# Fitting a nanobody to a greasy patch with an acidic rim

The site on this Myxococcus immunity protein 30 domain-containing protein posed a mixed chemical problem. Its helices displayed aromatic and aliphatic side chains, which favor burial, right beside carboxylates, which are costly to take out of water. A binder had to cover the former while accommodating the latter.

Target sequence: MELRRELEFYSKLSTPSDVEAFSRVLGRMASSKDRKYIPVMLSYLDDNTEHGDLMKEIIGMSESFGADDYVSTVVDMTGTLQDRAWDWLEIIHYRIFNSDELTTVYKDALAGHAEEAAVRGYLKEFLNGNPEKREHVEFVLAD

Starting nanobody: DVQLVESGGGLVQPGGSLRLSCAASESFFGFLLKAWYRQGPGEQRELVAVIKSGGKLEYADSVKGRFTISRDNAKNMVYLLMSNLRPEDTAVYYCNRDGKTPWGQGTQVTVSS

Folding the sequences together gives this model.
Amino acid sequence: MELRRELEFYSKLSTPSDVEAFSRVLGRMASSKDRKYIPVMLSYLDDNTEHGDLMKEIIGMSESFGADDYVSTVVDMTGTLQDRAWDWLEIIHYRIFNSDELTTVYKDALAGHAEEAAVRGYLKEFLNGNPEKREHVEFVLAD
Amino acid sequence: DVQLVESGGGLVQPGGSLRLSCAASESFFGFLLKAWYRQGPGEQRELVAVIKSGGKLEYADSVKGRFTISRDNAKNMVYLLMSNLRPEDTAVYYCNRDGKTPWGQGTQVTVSS
């Protein structure tokens, strides 16, 4: 994957030009509409970064894909992102649970998922910090 | 560029109370504001309170039992309720994301009789 290698090459974000190049590669991944890039982009989320604007770009570009592709990838990766990208994962879920459509897609993607127990555990912690989302979270957790 | 705006500081007598508030100029970044720091005269900036993952609250020993951090994600606001204030609480107070840039101008709290 040429785009994946390019993104990795700039991923240390050592200079302003690395940051600009990283952002341009993200844009090309999003423009391709190839859903295989969603997990690639999300894998660079990092709570320890000084480049919060890039994290916002990653999330926004991932959200630009179809709802099924985006939400299923979020469910797939929630277990692995919790420790490294807790803050970004919380934003991702908050924004999903702003939409009844995306919430329904989330519930469908979670049902029978290999990591279902881990994701349910995460959602309970999310609810503790975000009680105003109780209706949406409980809908996902039902059944 | 994101700007952080702290407010609610002022001059207060020992034993008094204040509530500090913080907002970001962009709502996305406001969601990330989970900590309060302070910097007293001639001192380094120190962590005062933080909301950790899972909603766990942690406080500096010097403020435990007197200060309460909270967050309202619907309004993108983070707060610090300070009670039973002491002269040694005199400082500029800052909200922040885990010690990272950007920083706001802060809000001055002065505790003096």

All structures and binding outcomes here were computed, and none was measured. Numbering runs sequentially along each chain rather than following an antibody scheme.

At the start, the nanobody's CDR1 residues Phe28, Phe31 and Leu32 gathered around target Ile91, while its Lys34 paired with target Asp87 and Glu90. CDR2 met target Trp86, and CDR3 reached toward target Glu50. Each candidate was compared with its parent, the best design up to that point.

## F29L

F29L came out behind in the prediction. This CDR1 phenylalanine had no consistent partner, and leucine only grazed target Ile91. Nearby, binder Phe28 gained target Arg95 but lost Trp88, so the ring may have mattered indirectly, by shaping the loop.

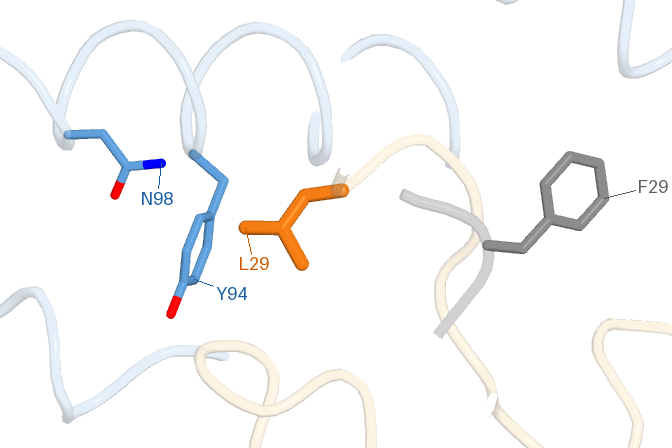
F29L near target Tyr94 and Asn98, with the old binder overlaid on the new pose, the old side chain gray, the new one orange and target residues blue. Only one of the repeated predictions is pictured each time, with dashes for its possible hydrogen bonds; a bond that most other predictions lack is treated as absent in the text.

## F28W + K100Q

Predicted affinity decreased with F28W + K100Q. In CDR1, Phe28 had lain against target Lys56, Ile59, Trp88 and Ile91; tryptophan left the isoleucines for Gly52 and Asp53, a poorer setting for a large ring. In CDR3, glutamine gave up lysine's contacts with target Asn48 and Glu50 and merely brushed Thr49. Either mutation could have been responsible.

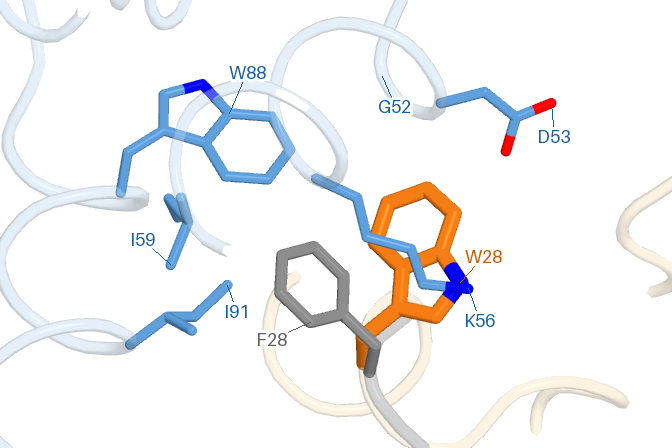
F28W with target Gly52, Asp53, Lys56, Ile59, Trp88 and Ile91.

## S53Q

S53Q came out ahead in the prediction and became the parent. Both side chains at this CDR2 position rested on target Trp86, but the longer amide plausibly covered the indole better. Binder Arg97 also gained a salt bridge to target Asp87, while Lys100 left target Glu50.

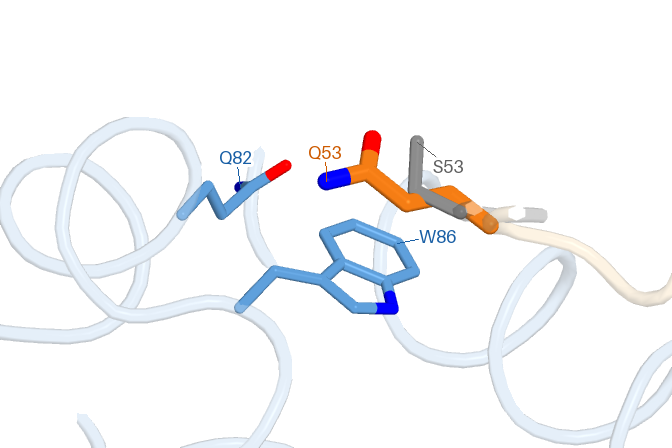
S53Q beside target Gln82 and Trp86.

## F28L + G54S

With F28L + G54S, predicted affinity decreased sharply. The complex could not be modelled reliably, so there were no new contacts to interpret. Leucine shrank a side chain on the hydrophobic patch, while serine added one where CDR2 skimmed target Trp86, Glu125, Asn128 and Gly129.

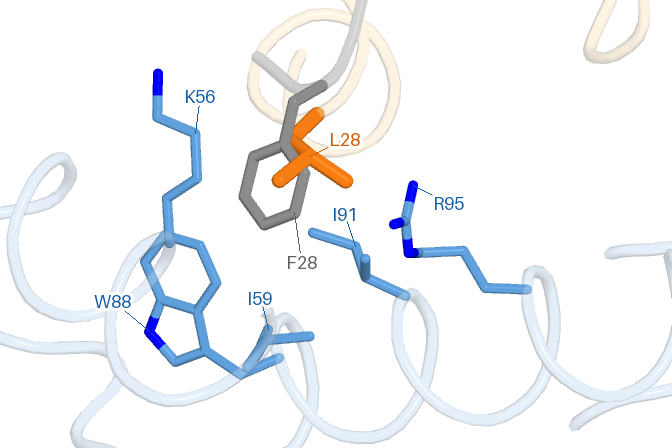
F28L with target Lys56, Ile59, Trp88, Ile91 and Arg95.

## G55S + K100H

G55S + K100H left predicted affinity essentially unchanged. Serine in CDR2, like glycine, just reached target Asn128 and Gly129. Histidine traded lysine's contact with target Asn48 for a hydrogen bond to Glu50, but binder Arg97 lost its bridge to target Asp87. Gains and losses may have cancelled, and the parent stayed.

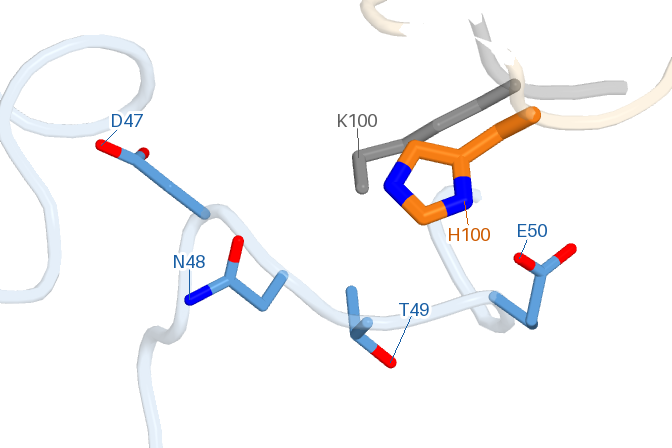
K100H near target Asp47, Asn48, Thr49 and Glu50.

## L33I + Q53N

The prediction put L33I + Q53N ahead, and both mutations were carried forward. Position 33 in CDR1 had no lasting target contact before or after, and Asn53 still lay on target Trp86. New hydrogen bonds joined the binder's Gly54 backbone to target Asn128, and its Lys100 to the backbone of target Asp47. The shorter amide may have seated CDR2 better, though Ile33 could also have contributed.

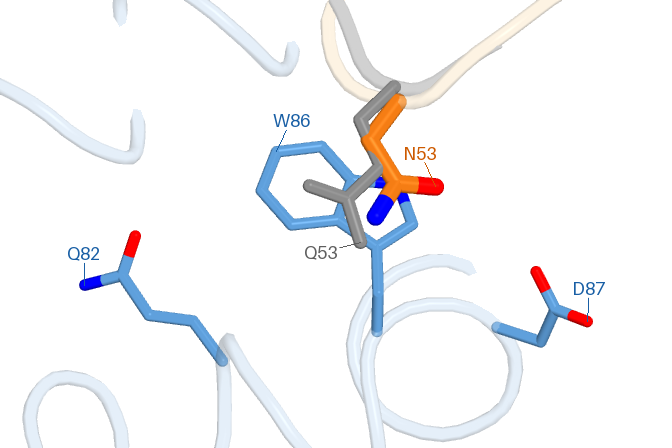
Q53N with target Gln82, Trp86 and Asp87.

## N53Y + G54S

N53Y + G54S fell far behind in the prediction. Tyrosine kept the contact with target Trp86, but Ser54 lost the backbone hydrogen bond to target Asn128 and sat only loosely against that helix. Glycine permits backbone angles that serine disfavors. Having now featured in two large setbacks, G54S was the natural suspect, although it was never tested alone.

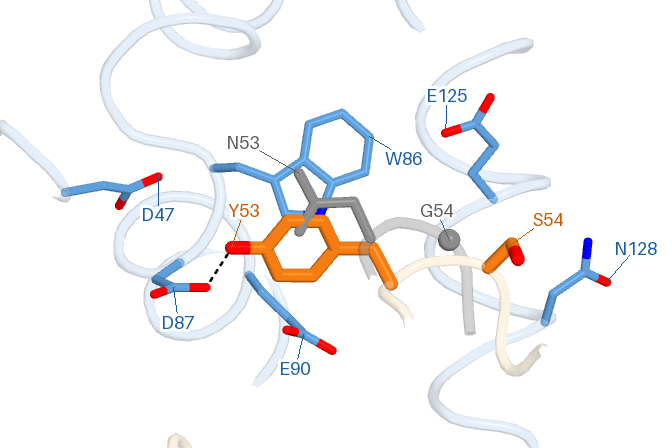
N53Y + G54S among target Asp47, Trp86, Asp87, Glu90, Glu125 and Asn128.

## N53G + G55H

Predicted affinity went down for N53G + G55H. Without a side chain, position 53 hardly reached target Trp86, while histidine pressed against target Gly129. Binder Gly54 and Lys100 lost their hydrogen bonds, and framework Arg71 lost a salt bridge to target Glu90, suggesting a disturbance beyond CDR2.

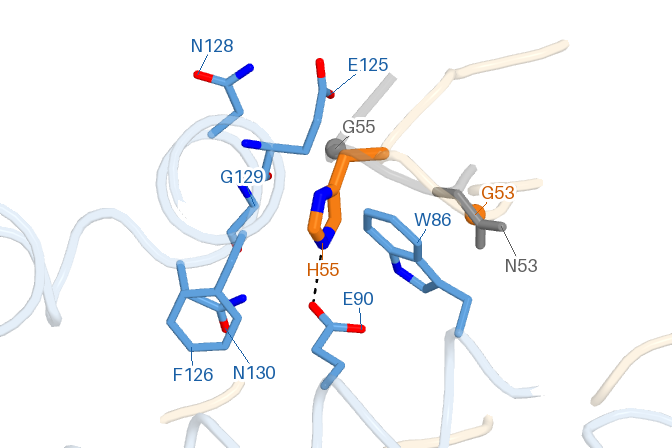
N53G + G55H with target Trp86, Glu90, Glu125, Phe126, Asn128, Gly129 and Asn130.

## N53S

Restoring the original serine with N53S decreased predicted affinity. Contact with target Trp86 survived, but the hydrogen bond from binder Gly54 to target Asn128 did not. This single mutation showed that asparagine was preferred to serine here, perhaps because it set the neighboring backbone.

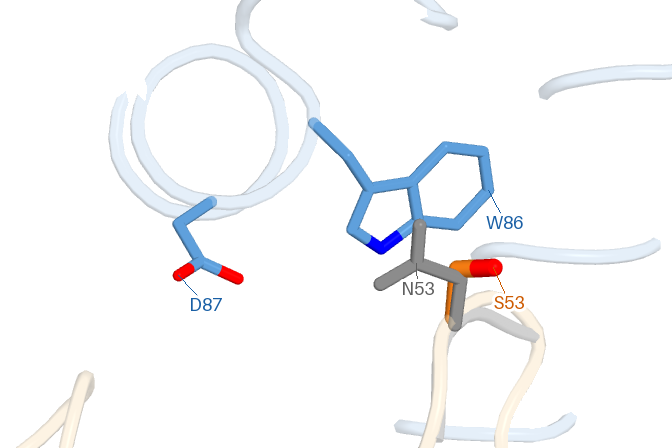
N53S beside target Trp86 and Asp87.

## F28L + K100R

F28L + K100R drew level with the parent in the prediction and was not kept. Leucine retained only target Lys56, and binder Phe29 lost the contacts it had by then made with target Gly52, Asp53 and Lys56. Arginine hydrogen-bonded to the backbone of target Thr49 as well as Asp47, possibly compensating. Leu28 was thus tolerable in this setting, which cast further suspicion on G54S.

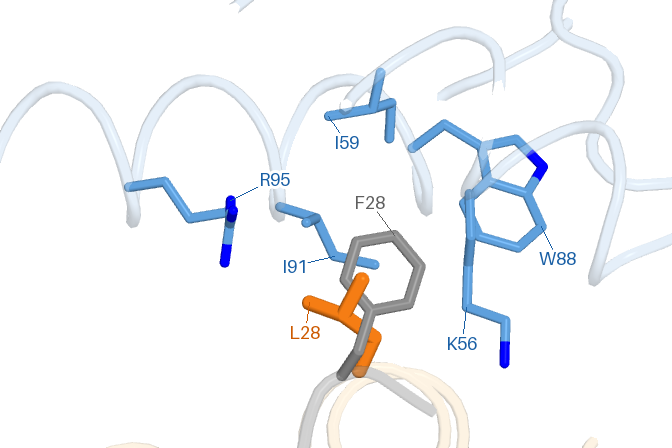
F28L against target Lys56, Ile59, Trp88, Ile91 and Arg95.

## G55I

G55I came out behind in the prediction. Isoleucine leaned on target Asn128, which glycine had only grazed, but binder Gly54 lost its hydrogen bond to that residue. Binder Phe31 also left target Glu90, and Arg97 left target Asp87. The branched side chain probably nudged the nanobody out of position, at a cost that new contacts elsewhere did not repay.

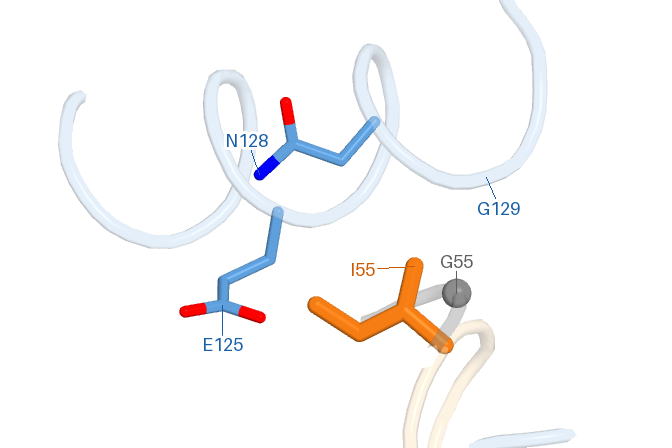
G55I near target Glu125, Asn128 and Gly129.

## F29K + N53P

A large decrease in predicted affinity followed F29K + N53P. Lysine formed a salt bridge with target Asp53, replacing the ring's broader contact with Gly52, Asp53 and Lys56. Proline stayed on target Trp86, but the Gly54 hydrogen bond disappeared. An exposed ion pair may have been poor payment for aromatic packing, and proline may have strained CDR2.

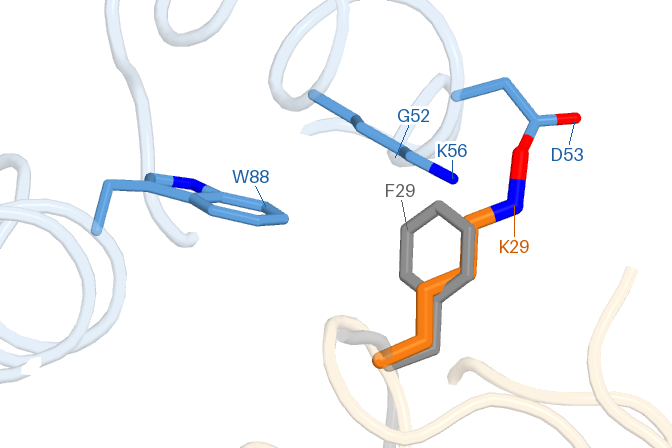
F29K with target Gly52, Asp53, Lys56 and Trp88.

## D98N

D98N made no real difference to predicted affinity, and the parent was retained. Neither side chain at this CDR3 position engaged the target, which likely explained why removing a negative charge brought no benefit against an acidic partner.

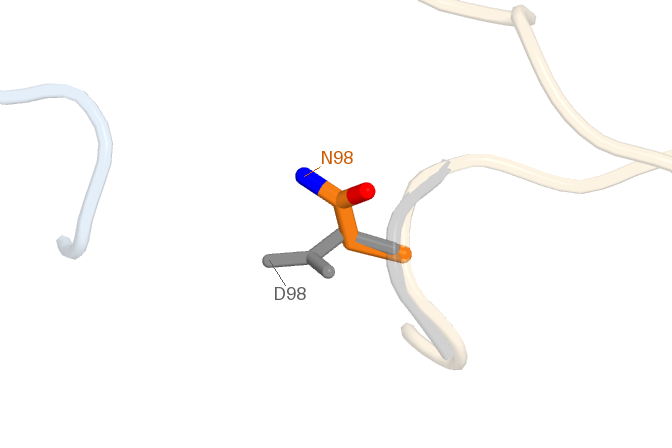
D98N, with no target residue close enough to draw.

## F31M + T101G

Predicted affinity increased with F31M + T101G, which became the parent. Methionine met the same target residues as phenylalanine, Glu90, Ile91 and Tyr94, while position 101 in CDR3 remained out of steady contact. The hydrogen bonds from binder Gly54 and Lys100 were actually lost, so the contacts did not explain the gain. A more adaptable side chain or a freer CDR3 might have helped.

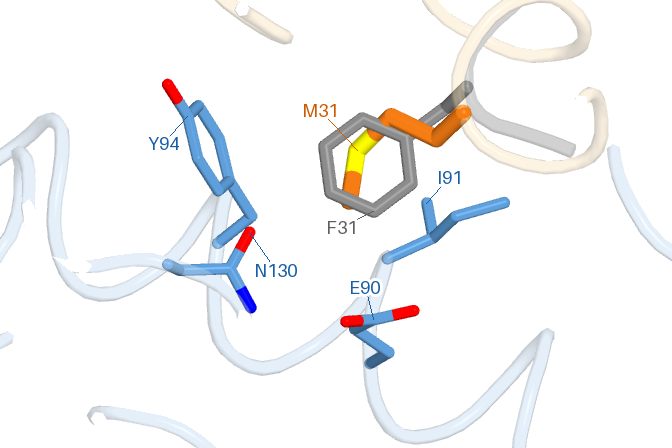
F31M with target Glu90, Ile91, Tyr94 and Asn130.

## F29Y + G55F

F29Y + G55F came out well behind in the prediction. Phe29 had nestled against target Gly52, Lys56 and Trp88, whereas tyrosine found no stable partner. Phe55 reached target Trp86, Glu125 and Asn128, but binder Arg71 lost its hydrogen bond to the backbone of target Gly129. Bulk at position 55 again accompanied a loss, though the added hydroxyl at 29 could have shared the blame.

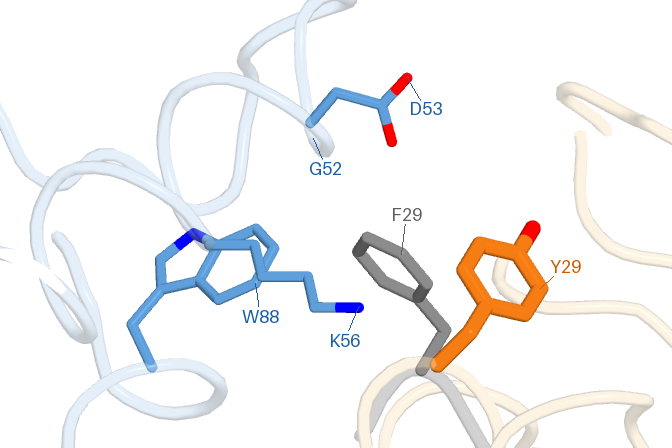
F29Y near target Gly52, Asp53, Lys56 and Trp88.

## K34E

Predicted affinity dropped steeply with K34E. The CDR1 lysine had bridged target Asp87 and Glu90, and the mutant yielded no trustworthy binding geometry. A carboxylate there would presumably have repelled those acids.

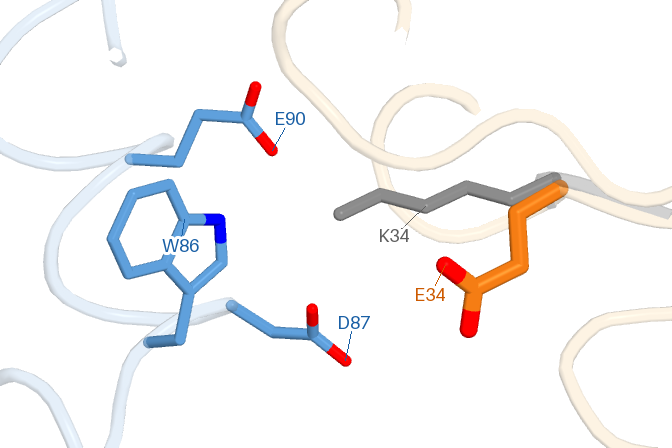
K34E overlaid on the earlier design's pose, with target Trp86, Asp87 and Glu90.

## K34T

K34T also landed far behind in the prediction, again without a dependable docking arrangement. Threonine is neutral, so repulsion alone could not account for both results. The likelier common cause was the loss of a long, positive side chain able to reach target Asp87 and Glu90.

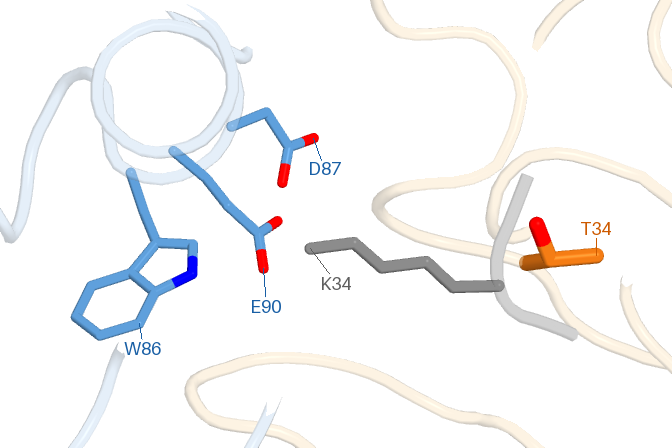
K34T overlaid on the earlier design's pose, with target Trp86, Asp87 and Glu90.

## The resulting design

The best design carried F31M + L33I + S53N + T101G. It came out far ahead of the starting nanobody in the prediction, with a confidently modelled interface.

Final nanobody: DVQLVESGGGLVQPGGSLRLSCAASESFFGMLIKAWYRQGPGEQRELVAVIKNGGKLEYADSVKGRFTISRDNAKNMVYLLMSNLRPEDTAVYYCNRDGKGPWGQGTQVTVSS

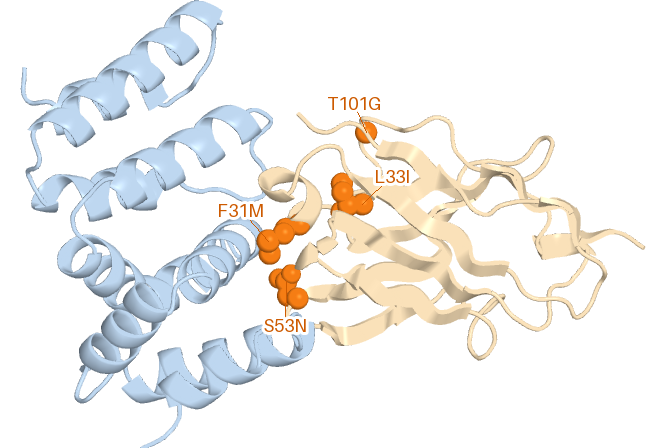
The final complex, with the target pale blue, the binder pale orange and side chains that differ from the start shown as orange spheres.

## What this target wants

The predictions favored hydrophobic CDR1 side chains over target Ile59, Trp88, Ile91 and Tyr94: phenylalanine at binder positions 28 and 29, methionine at 31 (introduced together with Gly101) and leucine at 32. The clearest requirement was Lys34 facing target Asp87 and Glu90. Binder Arg71 and Arg97 also paired with those acids, and Asn73 contacted target Tyr94 and Asn130, though none of these was mutated.

In CDR2, the predictions favored an amide at 53 against target Trp86, followed by glycine at 54 and a small residue at 55. Positions 98 and 100 appeared more forgiving. They argued against removing the charge at 34, replacing Phe29 or adding bulk beside target Asn128 and Gly129, where extra contact repeatedly accompanied lower predicted affinity.